# Side-chain substitutions in a minibinder against a CoA-binding domain

The target was a CoA-binding domain-containing protein from Candidatus Komeilibacteria, with the sequence: MNIAVVGASNNPDKYGNTIVRHLLADGHTVYPVNPKEKIILGSPCYRKVGDIESNVDVVDIVVPPKITLKVLRHIRSLGRLNVWIQPGAESRDVISYLERHSDDFGIITYNQCIMTSLDRVYPNAVTA

The starting design was a 79-residue minibinder: RISFGGEVEFEGLSPALVREMQALLTRWYREGKSLAEIRARYDAVIRRRLSPAEQRRARRSIEELFHQTMNRLQAADWN

A model of the two together, with the target as the first chain:
Amino acid sequence: MNIAVVGASNNPDKYGNTIVRHLLADGHTVYPVNPKEKIILGSPCYRKVGDIESNVDVVDIVVPPKITLKVLRHIRSLGRLNVWIQPGAESRDVISYLERHSDDFGIITYNQCIMTSLDRVYPNAVTA
Amino acid sequence: RISFGGEVEFEGLSPALVREMQALLTRWYREGKSLAEIRARYDAVIRRRLSPAEQRRARRSIEELFHQTMNRLQAADWN
Repeated sequence: MNIAVVGASNNPDKYGNTIVRHLLADGHTVYPVNPKEKIILGSPCYRKVGDIESNVDVVDIVVPPKITLKVLRHIRSLGRLNVWIQPGAESRDVISYLERHSDDFGIITYNQCIMTSLDRVYPNAVTA
Repeated sequence: RISFGGEVEFEGLSPALVREMQALLTRWYREGKSLAEIRARYDAVIRRRLSPAEQRRARRSIEELFHQTMNRLQAADWN
């Protein structure tokens, strides 16, 4: 799969690093997104999701809830992207926002970690 | 259309064990241990408390409990 990771990090103690390493090890294409970095784990880093020229199958969001809302507002304008909100990146406001605007997204996943549950939500990713 | 959200079930782990492990992870995080060190301690407790068969049956839950707890703890520090 082609996966954008918003909140990607070079810090090995941050989940933005652990998630990118995990997804690369599983054979996915990963687009790191972090406006403060140029390269993350050997990959070019994007300032925002809209800068990714390639197809994005899912946007994984691992940033504070207030930043999650900003990201969701941005990606609504890009088409019906699938979004995955990591544990702790959501809040009541984030969930309410997604409910109000659910028609502007594809599959919305939250309250579970992408490293553990990606194959449950996207079972065909393994066979494609 | 919210497809996958809501209650997380830790199949194969008792609620008491889940609560105990969440408390240990929280303590180790607050003590300033690295994610790698916390993982090693977590794995050691799992190996002591569950048989190999129990560990196999609960493999997904053991992973989800760790990552969900640690993701949330790191998220709480953003504030």

The site comprised the target's helical Tyr15, loops around Val62 to Pro64 and Gln86 to Glu90, and a stretch from Ile107 to Val121. The binder's N-terminal loop lay along that stretch, its third helix crossed the site, and its second helix approached Tyr15. All structures and binding outcomes were computed, and none was confirmed by experiment. Each design was made from, and compared with, the current lead, initially the starting design.

## p.Asn71Leu

When p.Asn71Leu was introduced, the prediction was tighter binding. In the binder's third helix, Asn71 had rested against the target's Tyr15 and Pro87 and hydrogen-bonded to Gln86. Leucine gave up that bond, stayed against both rings and also reached the target's Cys113. These largely nonpolar neighbours probably suited a hydrocarbon better than an amide. This design became the current lead.

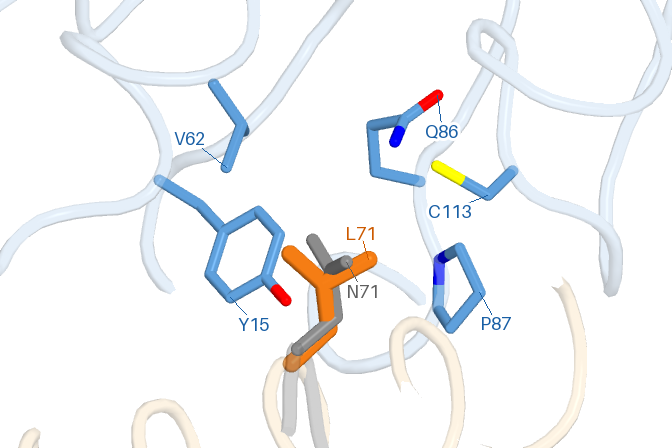
Binder p.Asn71Leu among target Tyr15, Gln86, Pro87 and Cys113, with the old side chain gray, the new one orange and target residues blue. Throughout, dashed lines are the polar contacts of just the one model drawn; the text goes by what most predictions agree on, which may be fewer bonds.

## p.Glu63Lys

The p.Glu63Lys variant, modelled with the target, seemed no different as a binder. Either residue at this third-helix position only grazed the target's Thr116, which may explain why reversing the charge mattered so little. The lead was unchanged.

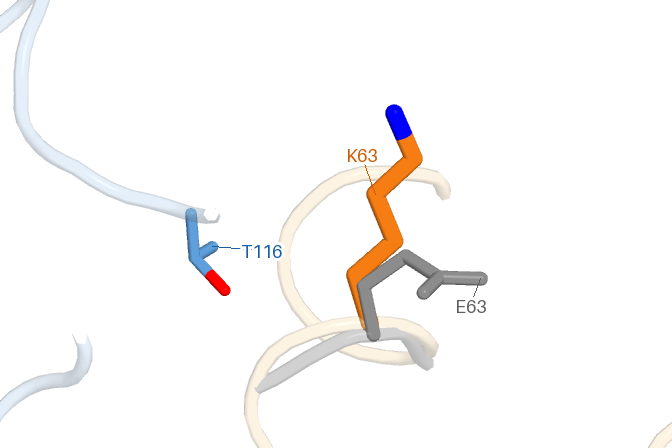
Binder p.Glu63Lys near target Thr116.

## p.Ser3Val + p.Val8Tyr

For p.Ser3Val + p.Val8Tyr, the predicted consequence for complex formation was a gain. Both lay in the binder's N-terminal loop. Ser3 had scarcely reached the target's Ile108, whereas valine settled against Tyr110; position 8 exchanged contact with the target's Asn111 for Gln112. Binder Ile2 also met target Ile107, and a backbone hydrogen bond to Asn111 passed from binder Gly6 to Gly5. The added nonpolar surface may have seated the loop better, although neither substitution could be credited alone. Both were carried forward in the new lead.

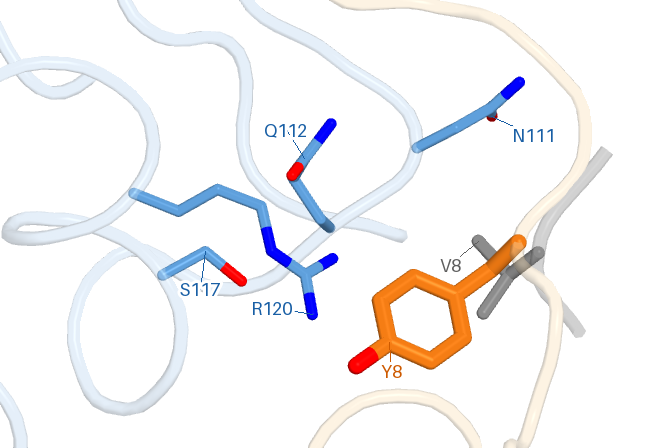
Binder p.Val8Tyr with target Asn111, Gln112, Ser117 and Arg120.

## p.Asn79Gln

With p.Asn79Gln, predicted binding moved in neither direction. Neither amide at the binder's C-terminus made lasting contact with the target, so the extra methylene apparently had nothing to act on. The substitution was not kept.

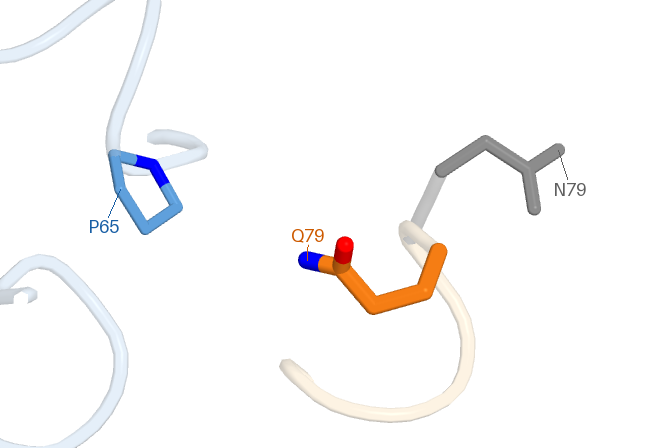
Binder p.Asn79Gln and target Pro65.

## p.Leu35Pro

For this binder, p.Leu35Pro was predicted to be binding-neutral. Leu35, in the second helix, had leaned on the target's Tyr15. Proline touched Asp13 instead, while binder Gln74 came against Tyr15, perhaps compensating. The lead retained leucine.

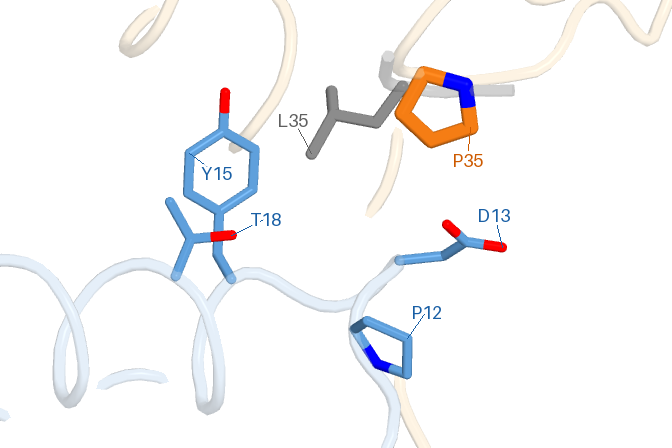
Binder p.Leu35Pro near target Pro12, Asp13, Tyr15 and Thr18.

## p.Glu64Tyr + p.Arg72Tyr

With p.Glu64Tyr + p.Arg72Tyr, predicted binding deteriorated sharply relative to the current lead. Both sat in the third helix. Binder Glu64 had hydrogen-bonded to the target's Thr116 and Cys113 backbone; tyrosine remained in contact with both but bonded to the Asn111 backbone instead. At binder position 72, a salt bridge to target Glu90 became a hydrogen bond, and the bond to Asn111 disappeared. The N-terminal loop also shed contacts. The rings seemed poor replacements for charged groups, but their separate costs were unresolved, and the pair was discarded.

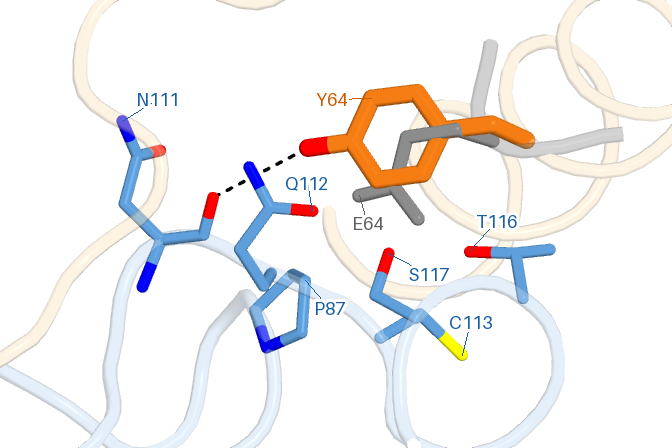
Binder p.Glu64Tyr with target Asn111, Gln112, Cys113 and Thr116.

## p.Glu64Phe

Introducing p.Glu64Phe alone gave much looser predicted binding. Like glutamate, phenylalanine lay against the target's Gln112, Cys113 and Thr116, but its ring could form no side-chain hydrogen bonds. Binder Phe4 also lost its backbone bond to Gln112, and binder Leu71 its contact with Cys113. Covering this surface was apparently insufficient without satisfying its polar groups. The lead kept glutamate.

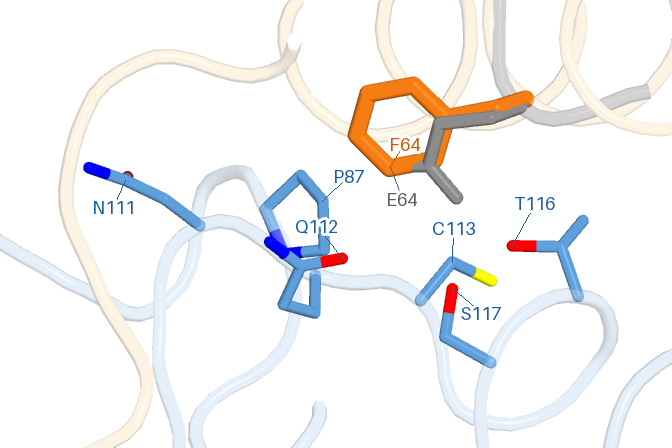
Binder p.Glu64Phe beside target Gln112, Cys113 and Thr116.

## p.His67Tyr

The modelled p.His67Tyr variant appeared to be a weaker binder. His67, in the third helix, had nestled among the target's Tyr15, Cys113 and Met115 while hydrogen-bonding to Tyr15. Tyrosine kept those neighbours and added Thr116 but lost the bond, presumably because its hydroxyl lay beyond the position of the imidazole nitrogens. It was not adopted.

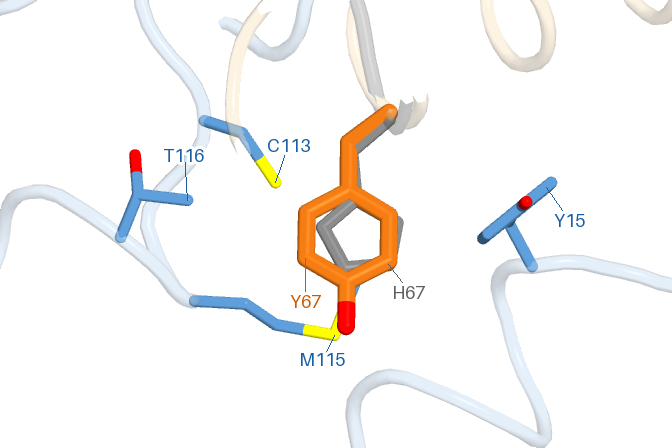
Binder p.His67Tyr among target Tyr15, Cys113, Met115 and Thr116.

## p.Leu35Ala

The computed effect of p.Leu35Ala on complex formation was negligible. Alanine no longer reached the target's Tyr15 or held any other contact, and binder Gln74 again met that ring. As with proline, the result suggested that the leucine contact was dispensable. The lead stood.

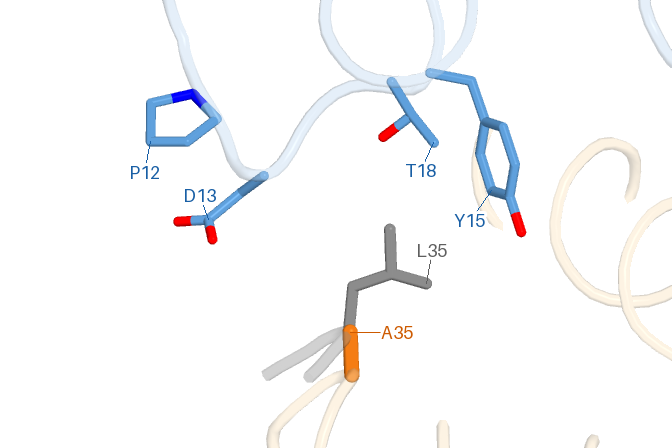
Binder p.Leu35Ala with target Pro12, Asp13, Tyr15 and Thr18.

## p.His67Asn + p.Leu71Ala

With p.His67Asn + p.Leu71Ala, the direction of predicted binding was steeply downward. Asparagine preserved the hydrogen bond to the target's Tyr15 but fell short of Met115, while alanine withdrew from the target's Cys113. Shrinking side chains on successive helical turns probably left the centre of the interface underfilled, which the surviving bond could not offset. Neither was retained.

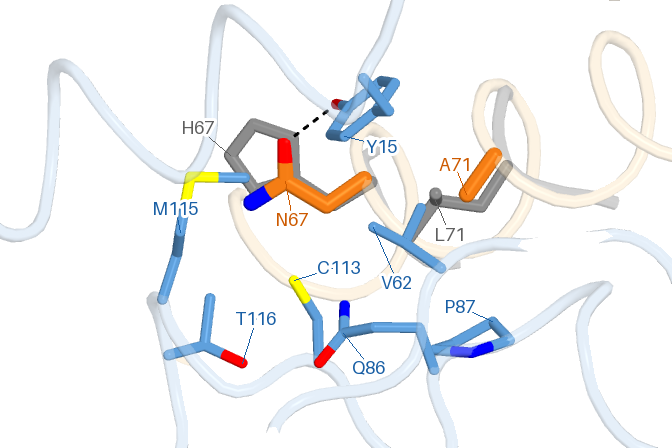
Binder p.His67Asn + p.Leu71Ala with target Tyr15, Pro87, Cys113 and Met115.

## p.Ile2Gly

In the model, p.Ile2Gly neither helped nor hindered binding. Glycine lost the side-chain contact with the target's Ile107 but preserved backbone hydrogen bonding with Ile108. Binder Arg1 also lost a salt bridge to target Asp103, and binder Val3 left target Tyr110. This end of the loop seemed to rely more on its main chain than on its side chains. The lead kept isoleucine.

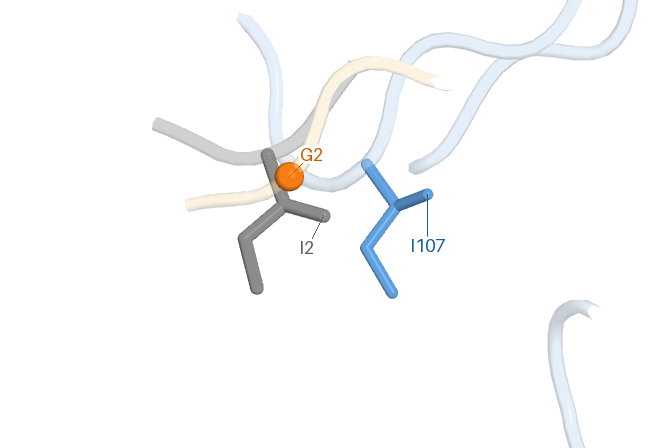
Binder p.Ile2Gly next to target Ile107.

## p.Val3Ile + p.Leu35Ala

Under p.Val3Ile + p.Leu35Ala, predicted binding held steady against the current lead. Isoleucine added the target's Ile108 to the Tyr110 contact made by valine, but binder Ile2 parted from target Ile107. Ala35 again made no stable contact. Since p.Leu35Ala had been neutral alone, the larger residue at position 3 probably offered little net benefit. Neither was carried forward.

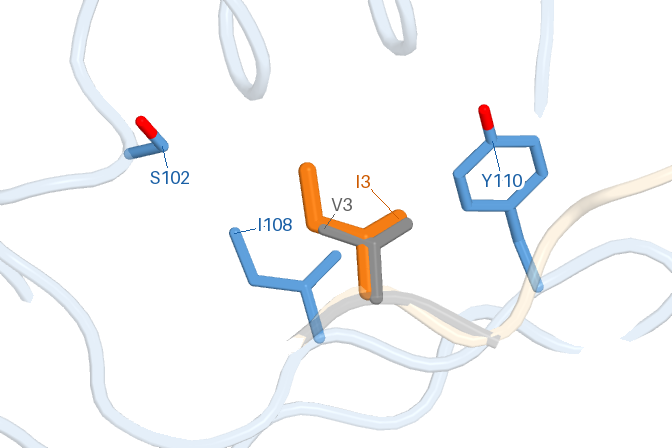
Binder p.Val3Ile with target Ser102, Ile108 and Tyr110.

## p.Glu64Thr

When p.Glu64Thr was introduced, looser binding was predicted. Threonine still hydrogen-bonded to the target's Thr116, but lost the Cys113 backbone bond and the close fit that glutamate had made along this stretch. Binder Phe4 and Tyr8 also lost interactions with target Gln112, and binder His67 with Cys113. Preserving some polar bonding may explain why the penalty was smaller than for phenylalanine. The lead was unchanged.

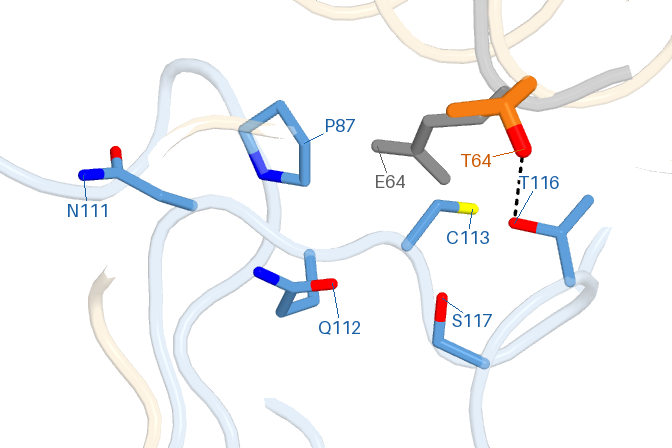
Binder p.Glu64Thr near target Gln112, Cys113 and Thr116.

## p.Gln68Phe + p.Arg72Lys

Modelled in the complex, the p.Gln68Phe + p.Arg72Lys variant seemed a weaker binder. Both third-helix positions stayed against the target's Pro87, and lysine maintained the salt bridge to Glu90. However, the hydrogen bonds from binder Gln68 to the target's Asn111 backbone and from binder Arg72 to Asn111 both vanished. Their loss was a plausible cause, although contacts shifted elsewhere too and neither substitution was tested alone. The pair was set aside.

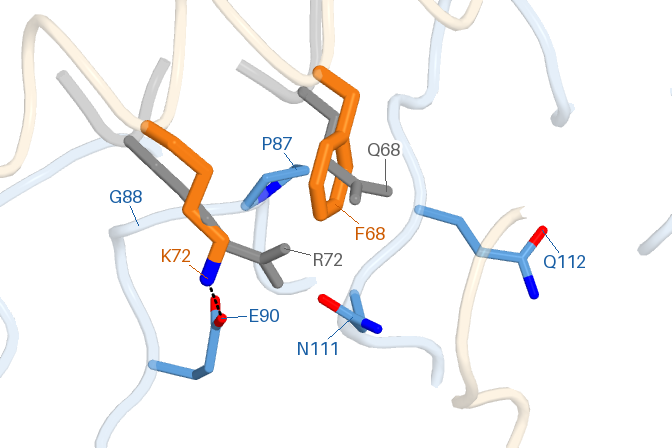
Binder p.Gln68Phe + p.Arg72Lys with target Pro87, Glu90 and Asn111.

## p.Leu35Met

For p.Leu35Met, the expected consequence was no real difference in complex formation. Methionine touched the target's Tyr15 as leucine had, and binder Gln74 joined it. Preserving this contact thus seemed to matter as little as removing it, and leucine remained in the lead.

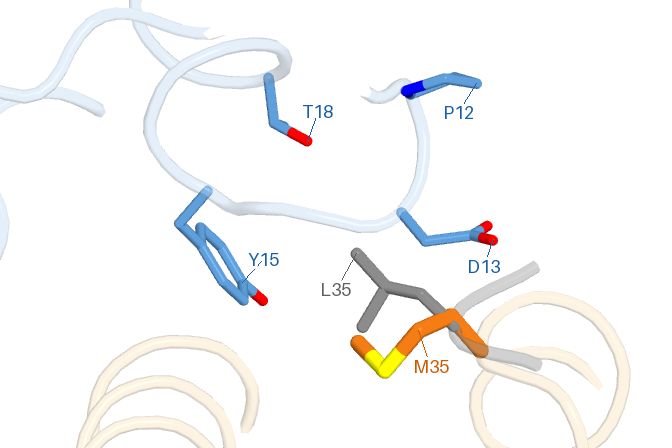
Binder p.Leu35Met alongside target Asp13, Tyr15 and Thr18.

## p.Leu71Ala

With p.Leu71Ala alone, predicted binding moved downward. Alanine still met the target's Tyr15 and Pro87 but, like the original asparagine, missed Cys113, supporting the inference that leucine's reach mattered. The decline was milder than with p.His67Asn + p.Leu71Ala, implying that the histidine substitution had carried a cost of its own. Leucine was retained.

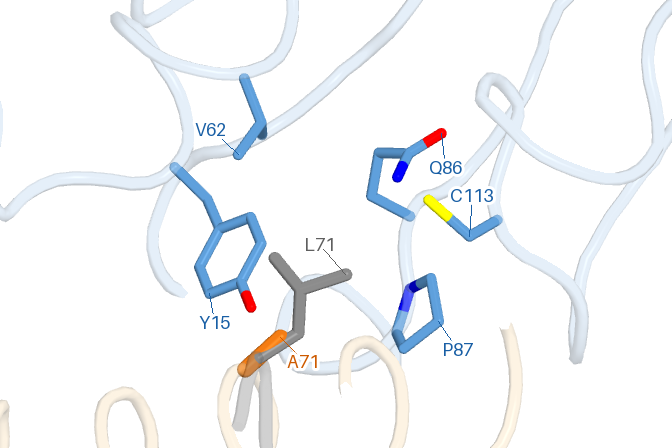
Binder p.Leu71Ala with target Tyr15, Pro87 and Cys113.

## p.Arg60Gln + p.Leu71Phe

For this binder, p.Arg60Gln + p.Leu71Phe was predicted to hinder binding severely. Arg60, in the third helix, had formed a salt bridge with the target's Asp119 and a hydrogen bond to the Thr116 backbone, despite lying against the like-charged Arg120. Glutamine merely brushed Thr116. Phenylalanine at position 71 spread to the target's Val62, Gln86, Gly88 and Ala89 but left Cys113. Either the lost polar anchor or a poorly fitting ring could have been responsible, and both substitutions were dropped.

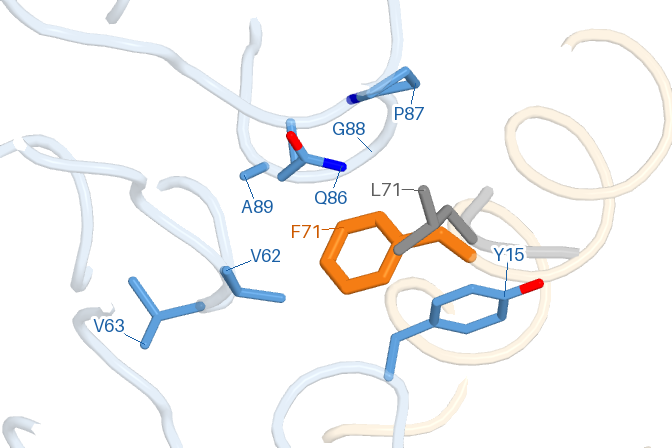
Binder p.Leu71Phe among target Tyr15, Val62, Gln86, Pro87, Gly88 and Ala89.

## p.Glu64Arg

With p.Glu64Arg, computed binding fell far below that of the current lead. Arginine touched only the target's Thr116 and reproduced none of glutamate's hydrogen bonds, while the binder's N-terminal loop shifted along the target. Guanidinium donates hydrogen bonds where carboxylate accepts them, which probably made it unsuitable here. The lead kept glutamate.

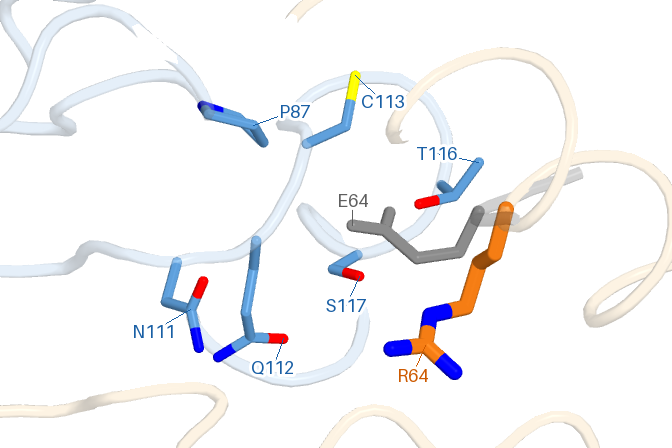
Binder p.Glu64Arg with target Gln112, Cys113 and Thr116.

## p.Ala75Leu

Introducing p.Ala75Leu gave tighter predicted binding. Ala75, late in the third helix, had touched only the target's Gly88. Leucine extended to Val62, Val63 and Ala89 as well, and binder Gln74 gained contact with target Lys14. The larger side chain apparently filled a nonpolar space between the target loops without sacrificing a polar bond. This design became the current lead.

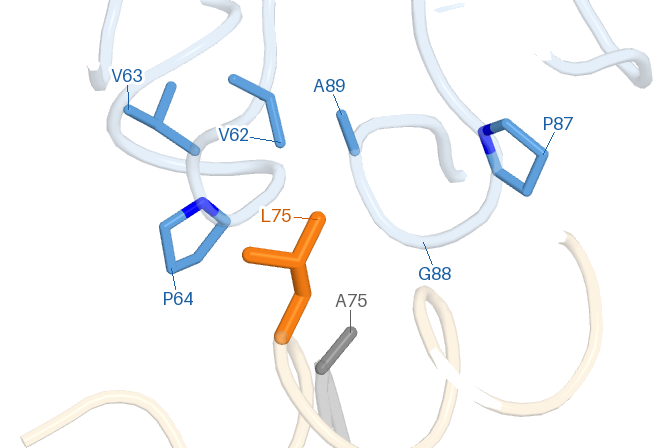
Binder p.Ala75Leu among target Val62, Val63, Gly88 and Ala89.

## What the target asked of a binder

The best design overall carried p.Ser3Val + p.Val8Tyr + p.Asn71Leu + p.Ala75Leu. It was predicted to bind far better than the starting design, with a confidently modelled interface.

Its sequence was: RIVFGGEYEFEGLSPALVREMQALLTRWYREGKSLAEIRARYDAVIRRRLSPAEQRRARRSIEELFHQTMLRLQLADWN

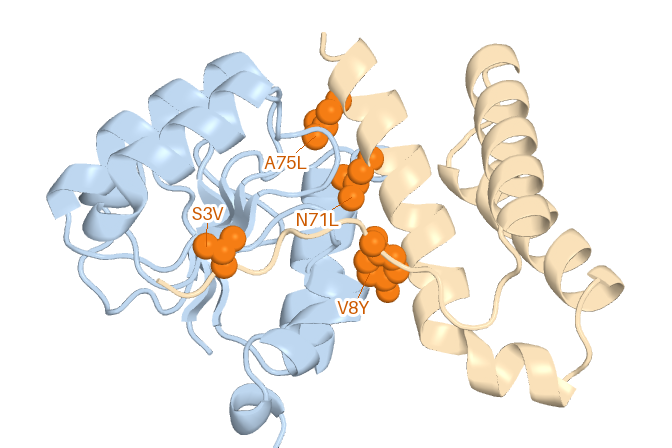
The whole final complex, with the target pale blue, the binder pale orange and side chains differing from the start as orange spheres.

The predictions favored a third helix that matched nonpolar patches with aliphatic side chains: leucine at binder position 71, reaching the target's Tyr15, Pro87 and Cys113, and leucine at 75, against Val62, Val63, Gly88 and Ala89. Beside these, they favored precisely placed polar groups. Binder Glu64 bonded to the target's Thr116 and Cys113 backbone, and every replacement tried lost the latter bond and lowered predicted binding. Binder His67 combined a hydrogen bond to target Tyr15 with contact to Met115, whereas tyrosine and asparagine each supplied only one of these.

Evidence from paired substitutions more tentatively supported keeping binder Arg60 opposite target Asp119, Gln68 by Pro87, and Arg72 near Glu90 and Asn111. The N-terminal loop was held by backbone bonds along the target's Ile108 to Gln112, with binder Val3 and Tyr8 favored together. Binder positions 2, 35, 63 and 79 tolerated the changes tried and offered no gain. The predictions argued chiefly against aromatic, short or positively charged replacements at 64, against shrinking 67 or 71, and against trading the polar bonds at 64 and 67 for bulk.